# Substitutions in a minibinder against a Morganellaceae lipoprotein

Target lipoprotein: MNKKALYFIGAVIALSGCSYKNEFSGVDKSHCDTIYNEFKTSFDSADACIDENLSKLYNAGTNQELLEVIYHKCRKDLNTSNKAYLHSIYCKMAQDNNESYFTINESISAQTEYEYLNRIEQDTKHEILEKIMKYRSEK

Starting binder: MSRLERRDDRLRRLALEQGVRDVRAQPPGEREEPLRIARSLVRVRFPDRVPPEDVPALVDELV

The predicted pose of the binder on its target:
């Protein structure tokens, strides 16, 4: 096993024994704590919105059609959550580089941020689709 | 591991993947800033698990 594969294996094993932290440090701690709290709140609100609409609409259309309806109806909370999560990553990058969040945020072009948000949105749609399939299988 | 923790781990991986793609999208002489970002995303993806001296080589391998 080469050195790079060993790092991946070690990282996976270490994650099973590590507590996940959302703690921020430095001059931007208060700002980044606020961003992360916005993420948590909107994440929970989005889950509640998804669950409510799924229970009402579970028998409507294909899985993909229901996904699009649910995403549209919950888009405010979902968009807030996805953007707040991304900016929490900027906070971690700033911490790791001993830079301010504002410096990191300014270095990310609008196009680059759009591409990150698209990746996050597709992941979110995949999670909602799995939830739809599970719910329909349990009727 | 909680559902939020699993999603966060997956999204950190996706962010690193996108950072690597952003490096590849630039001509070799214009990769300084994308490489700096990708190296930071390695540290976000693998906190305290990759020695700092190894991060540039790991990014080069991913690219």
């Amino acid at each position: 096993m080469n050195k790079k594969a060993l790092y991946f294996i070690g990282a996976v094993i270490a994650l099973s024994g590590c507590s996940y932290k959302n703690e921020f440090s430095g001059v931007d701690k208060s700002h980044c704590d606020t961003i992360y709290n916005e993420f948590k709140t909107s994440f929970d609100s989005a889950d509640a919105c998804i669950d409510e609409n799924l229970s009402k609409l579970y028998n409507a259309g294909t899985n993909q059609e229901l996904l699009e309806v649910i995403y549209h109806k919950c888009r405010k909370d979902l968009n807030t959550s996805n953007k707040a999560y991304l900016h929490s990553i900027y906070c971690k990058m700033a911490q790791d580089n001993n830079e301010s969040y504002f410096t990191i945020n300014e270095s990310i072009s609008a196009q680059t941020e759009y591409e990150y948000l698209n990746r996050i949105e597709q992941d979110t749609k995949h999670e909602i689709l799995e939830k739809i399939m599970k719910y329909r299988s349990e009727k | 591991m909680s559902r939020l923790e699993r999603r966060d781990d997956r999204l950190r991986r996706l962010a690193l993947e996108q950072g690597v793609r952003d490096v590849r999208a630039q001509p070799p002489g214009e990769r300084e800033e994308p490489l700096r970002i990708a190296r930071s995303l390695v540290r976000v993806r693998f906190p305290d698990r990759v020695p700092p001296e190894d991060v540039p080589a790991l990014v080069d391998e991913l690219v």

All structures and outcomes here are computed predictions, not laboratory measurements.

## 1. R7Y, I37F and R49E

Binder R7 touches target F43, D123 and T124, I37 grazes target M93, I108 and Y116, and R49 rests against target A11 and A14. Is R7->Y + I37->F + R49->E a better, worse or equivalent binder?

Far worse, by prediction, so the starting design remains the running best. No reliable binding arrangement emerges, possibly because R7's salt bridge to target D123 is gone.

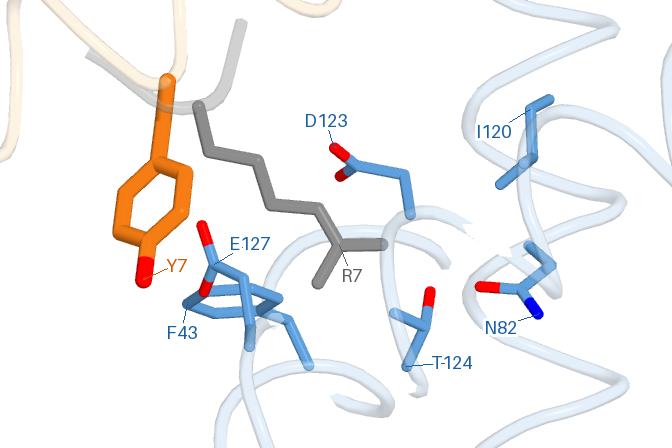
R7->Y is overlaid on the earlier pose near target F43, D123 and T124, with the old side chain gray, the new one orange and target residues blue. Throughout, dashed lines are the polar contacts of just the one model drawn; the description keeps to bonds found in a majority of the models.

## 2. L4I, E5W and L14D

In the binder's first helix, L4 meets target F39 and F43, E5 has no steady partner, and L14 meets target D123. Could you say whether L4->I + E5->W + L14->D favors binding?

No, it is predicted to be strongly unfavorable. The mutant cannot be placed reliably, and an aspartate beside target D123 may be repelled.

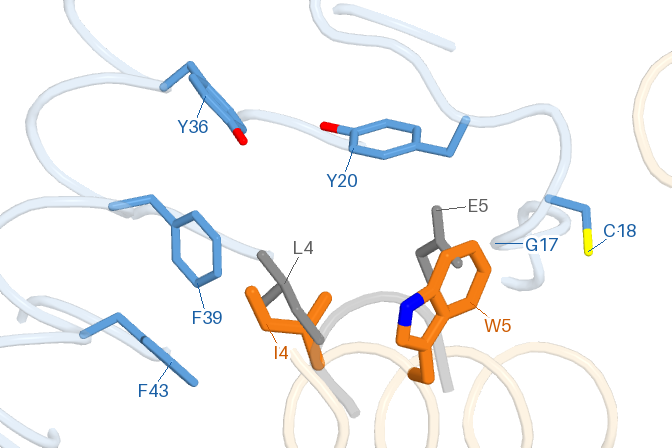
L4->I + E5->W is shown with target Y20, Y36, F39 and F43.

## 3. R12A, L14I and R43M

Binder R12 hydrogen-bonds to target Y20, L14 touches target D123, and R43 hydrogen-bonds to the backbone of target D96. Does R12->A + L14->I + R43->M push affinity up or down?

Predicted affinity goes far down, with no dependable pose. Losing both arginines' hydrogen bonds may contribute.

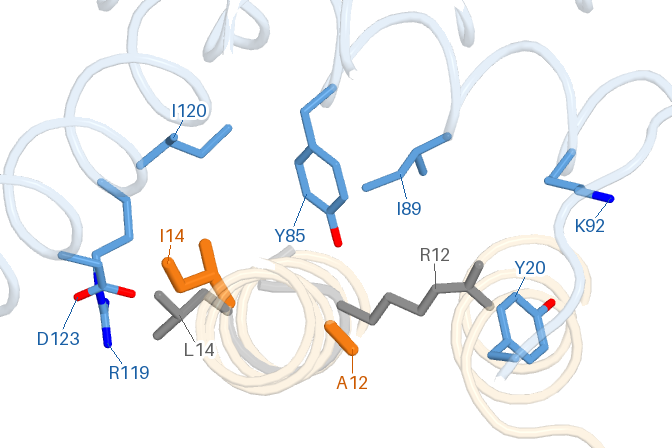
R12->A + L14->I is shown with target Y20, K92 and D123.

## 4. R49V

Binder R49, in a loop, lies against target A11 and A14. Does R49->V weaken the interaction?

Yes, it weakens the modelled interaction. The pose becomes uncertain, and the contacts do not explain why.

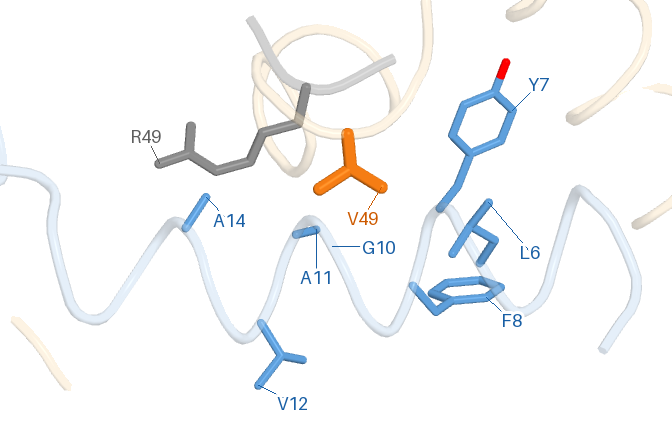
R49->V is overlaid on the earlier pose near target Y7, A11 and A14.

## 5. R7K, D8E and S40V

Binder R7 pairs with target D123, D8 hydrogen-bonds to target Y85, and S40 meets target M93 and N97. True or false: would R7->K + D8->E + S40->V outperform the running best?

False, the two are predicted to tie, and the starting design stays. K7 forms salt bridges with target D123 and E127, E8 reaches target Y36, F39 and Y85, and V40 sits against target M93 and D96. Conserving both charges probably preserves the interface.

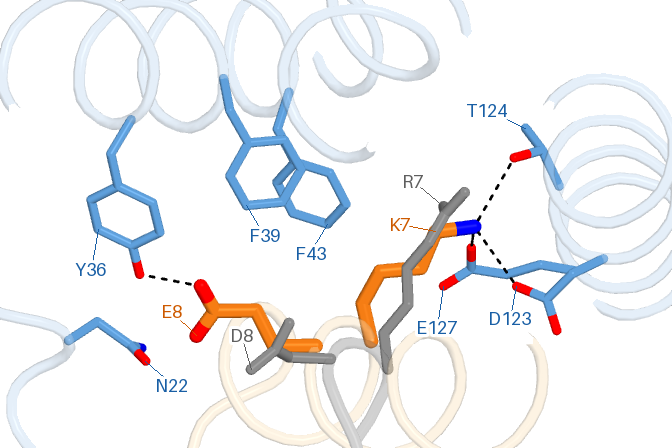
R7->K + D8->E is shown with target Y36, F39, D123 and E127.

## 6. E5W, R43H and R49W

Binder E5 lacks a steady contact, R43 holds target D96, and R49 touches target A11 and A14. If E5->W + R43->H + R49->W were made, would binding suffer?

Yes, predicted binding would suffer greatly. No convincing complex forms, perhaps partly because histidine lacks arginine's reach toward target D96.

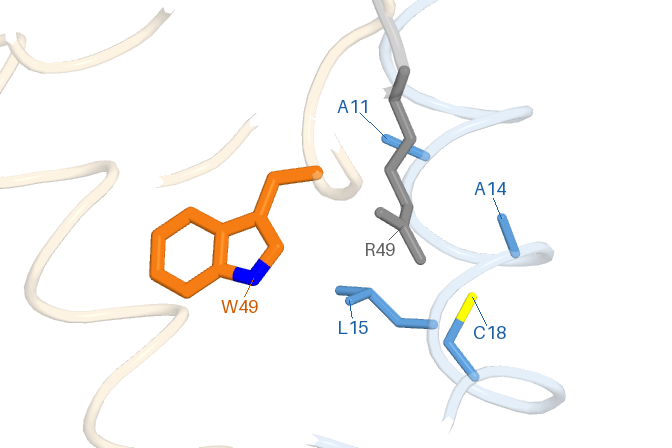
R49->W is overlaid on the earlier pose near target A11, A14 and L15.

## 7. D9R, L16V and R49E

Binder D9 grazes target L15, L16 has no steady partner, and R49 touches target A11 and A14. Is D9->R + L16->V + R49->E better, worse or equivalent?

It is predicted to bind far better, and all three substitutions enter the running best. R9 and V16 make no lasting contact, and E49 only brushes target Y7. Elsewhere, binder R12 gains contact with target I89, while S40 gains a hydrogen bond and R43 a salt bridge to target D96. The benefit seems indirect, and no single substitution can be credited.

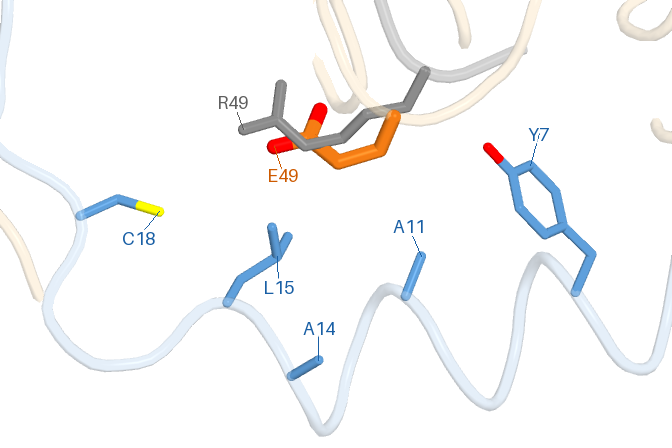
R49->E is shown with target Y7, A11 and A14.

## 8. R43M, F46M and L62Y

Binder R43 now bonds to target D96 and N97, while binder F46 and L62 lack steady contacts. Is R43->M + F46->M + L62->Y a favorable change?

No, the prediction is strongly unfavorable. The pose is unresolved, but methionine's inability to form that salt bridge is a plausible cause.

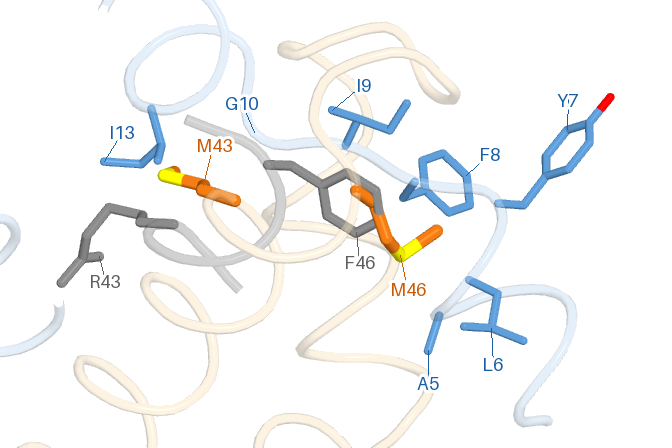
R43->M + F46->M is shown with target Y7, F8 and I9.

## 9. D8M, L14Y and A15F

Binder D8 hydrogen-bonds to target Y85, L14 touches target D123, and A15 brushes target Y116. Which way does D8->M + L14->Y + A15->F move affinity?

Sharply down, by prediction, leaving no trustworthy pose. Methionine gives up a polar group, and the two rings may crowd the helix face.

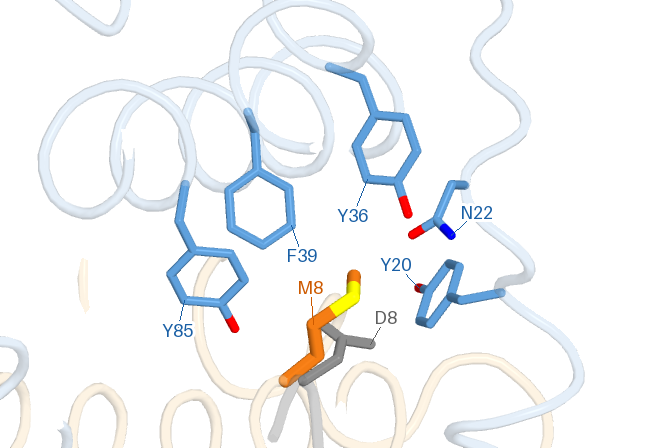
D8->M is shown with target Y36, F39 and Y85.

## 10. E5D

Binder E5 still has no steady target contact. Does E5->D weaken the interaction?

Yes, the computed interaction weakens greatly. D5 also lacks a partner, and binder S40 loses its hydrogen bond to target D96. These contacts do not explain so large a drop.

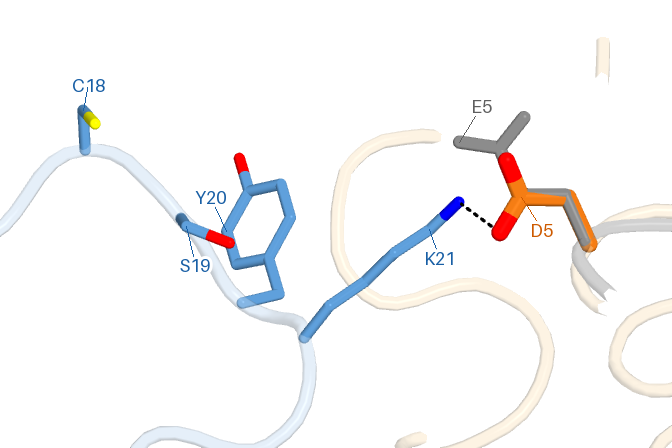
E5->D is shown with target C18, S19, Y20 and K21.

## 11. Q18R

Binder Q18 hydrogen-bonds to target E115 and R119 and leans on target Y116. True or false: would Q18->R outperform the running best?

False, it is expected to underperform by a wide margin. No clear pose emerges, and a longer, positive side chain may clash with target R119.

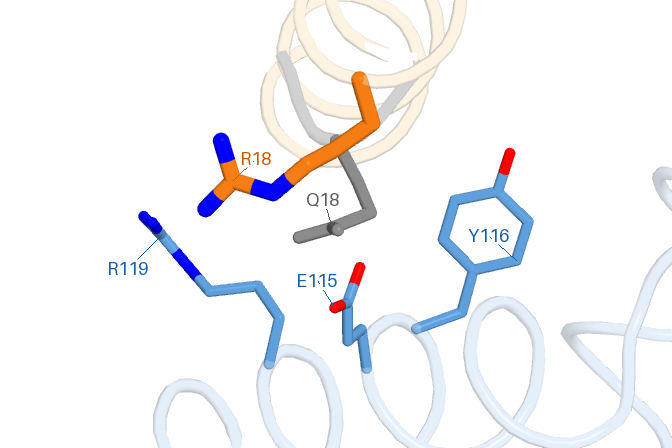
Q18->R is shown with target E115, Y116 and R119.

## 12. L11Y, R36H and F46M

Binder L11 nestles among target Y85, I120 and D123, R36 pairs with target E99, and F46 has no steady partner. Would binding suffer with L11->Y + R36->H + F46->M?

Yes, modelled binding would suffer badly, and the placement is uncertain. Tyrosine may be too large for leucine's site, and histidine probably forfeits the salt bridge.

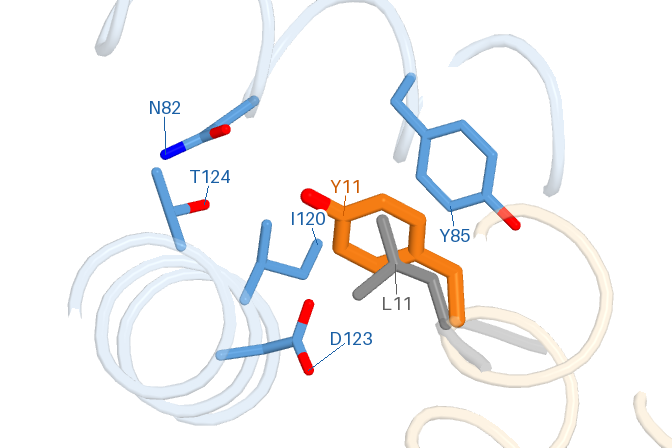
L11->Y is overlaid on the earlier pose near target Y85, I120 and D123.

## 13. D8W

Binder D8 hydrogen-bonds to target Y85. Does D8->W make a better, worse or equivalent binder?

A far worse one, by prediction. W8 hydrogen-bonds to target N22 and spreads over target Y85, S88, I89 and K92. However, binder R3 loses its salt bridge to target E127, and L11 leaves target D123. The bulky ring probably makes its own contacts at the expense of the helix's fit.

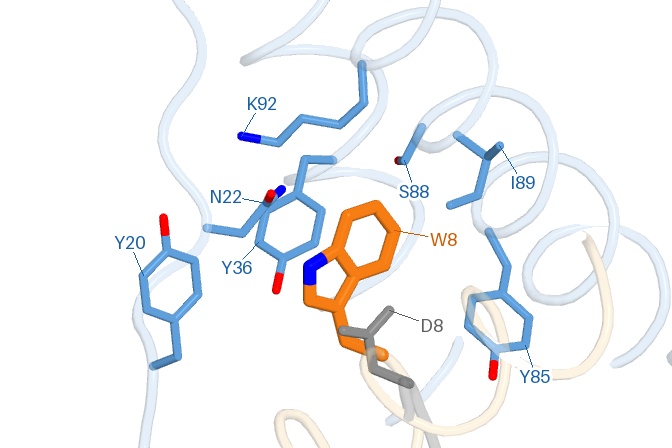
D8->W is shown with target N22, Y85, I89 and K92.

## 14. R45L

Binder R45, in the second helix, has no steady target contact. Could you say whether R45->L favors binding?

Yes, it is predicted to be strongly favorable, and it joins the running best. L45 settles against target I89, which binder R12 releases. The pose shifts, bringing binder L4 against target K40 and giving D8 a hydrogen bond to target Y36. Leucine likely suits the nonpolar isoleucine better than a charged side chain does.

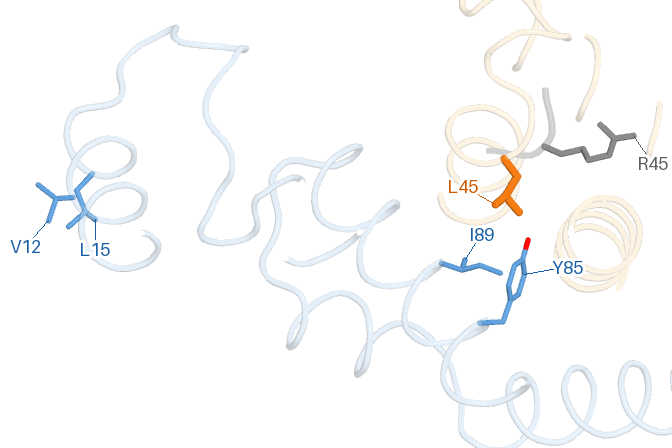
R45->L is shown with target Y85 and I89.

## 15. D8E, L14F and V44W

Binder D8 now bonds to target Y36 and Y85, L14 fits among target Y116, R119, I120 and D123, and V44 meets target K92, M93 and D96. Does D8->E + L14->F + V44->W push affinity up or down?

Computed affinity falls steeply, with no reliable pose. The aromatic rings may overfill two closely fitted sites.

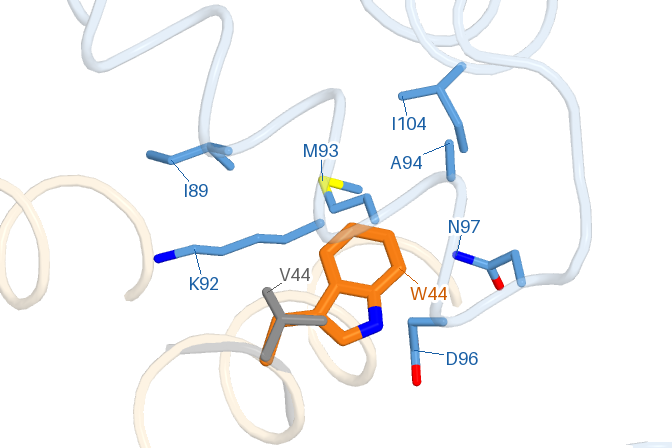
V44->W is overlaid on the earlier pose near target K92, M93 and D96.

## 16. L11K, R12M and E17Q

Binder L11 lies against target F39, Y85 and I120, R12 grazes target Y85, and E17 pairs with target R119. Does L11->K + R12->M + E17->Q weaken the interaction?

Yes, the predicted interaction is much weaker and its geometry unclear. Burying lysine among nonpolar groups and losing a salt bridge could both contribute.

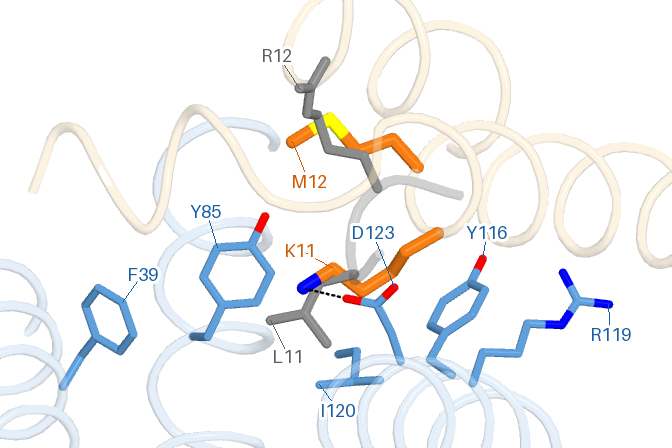
L11->K + R12->M is shown with target F39, Y85 and I120.

## 17. R10N, D22H and S40M

Binder R10 pairs with target D123 and E127, D22 bonds to target T112 near acidic E115, and S40 meets target M93, D96 and N97. True or false: would R10->N + D22->H + S40->M outperform the running best?

False, a tie is predicted, and the mutant is not kept. N10 loses the salt bridges, H22 retains the bond to target T112, and M40 touches target M93, N97 and I104. Added packing and reduced repulsion may offset the loss.

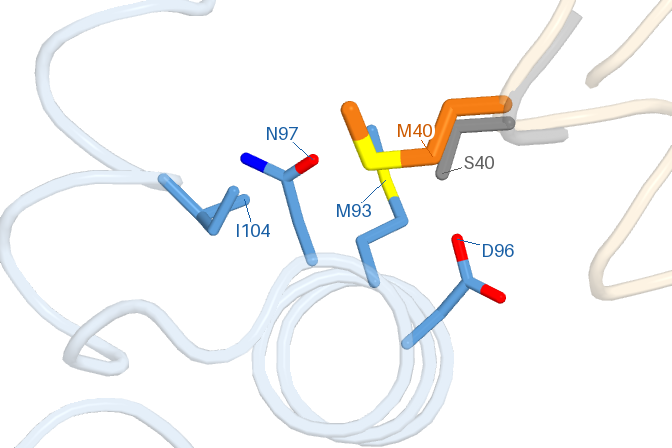
S40->M is shown with target M93, D96, N97 and I104.

## 18. R3E, L4E and D22I

Binder R3 pairs with target D47 and E127, L4 touches target F39, K40 and F43, and D22 bonds to target T112. If R3->E + L4->E + D22->I were made, would binding suffer?

Yes, predicted binding would suffer severely. The pose shifts: E3 has no steady partner, E4 keeps only target F43, and I22 meets target Y116. Binder R7 also loses its salt bridge to target D123. Negative charges probably suit this acidic, aromatic patch poorly.

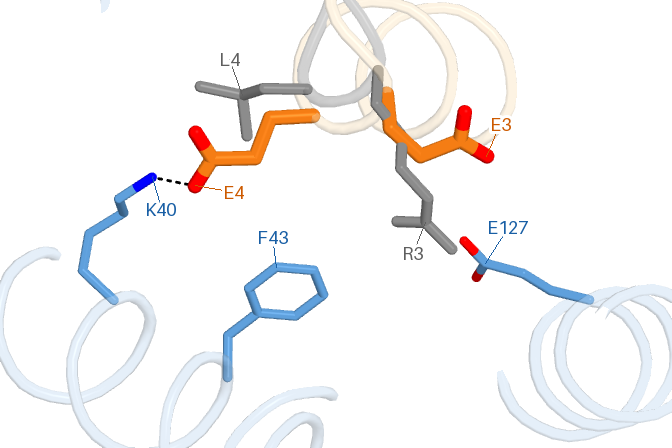
R3->E + L4->E is shown near target K40, F43 and E127, with the old binder overlaid on the new pose.

## Which design ranks highest?

Mutant 14, carrying D9->R + L16->V + R45->L + R49->E, is predicted to bind far better than the starting design.

Its sequence: MSRLERRDRRLRRLAVEQGVRDVRAQPPGEREEPLRIARSLVRVLFPDEVPPEDVPALVDELV

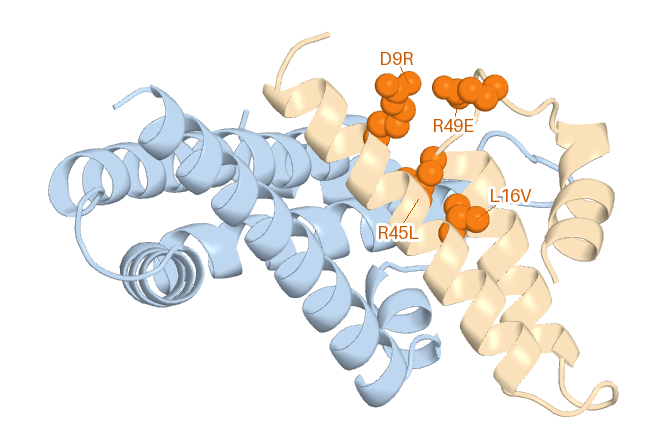
The final complex shows the target in pale blue and the binder in pale orange, with side chains that differ from the start as orange spheres.

## What does this target want from a binder?

On the binder's first helix, the predictions favor positive side chains at positions 3 and 7, facing target D47, D123 and E127. Leucines at 4, 11 and 14 cover target F39, F43, Y85, Y116 and I120. An acid at 8 suits target Y36 and Y85, while binder E17 and Q18 complement target R119 and E115.

On the second helix, they favor modest nonpolar side chains at 37, 41, 44 and especially 45, around target I89 and M93, with arginines at 36 and 43 for target E99 and D96. Binder positions 10, 22 and 40 appear more tolerant.

The predictions argue against tryptophan at 8, arginine at 18 and even the mild-looking aspartate at 5. Aromatic rings at 11, 14 or 44, charges in place of the interface leucines, and replacement of R43 also look risky, although that evidence comes only from combined substitutions.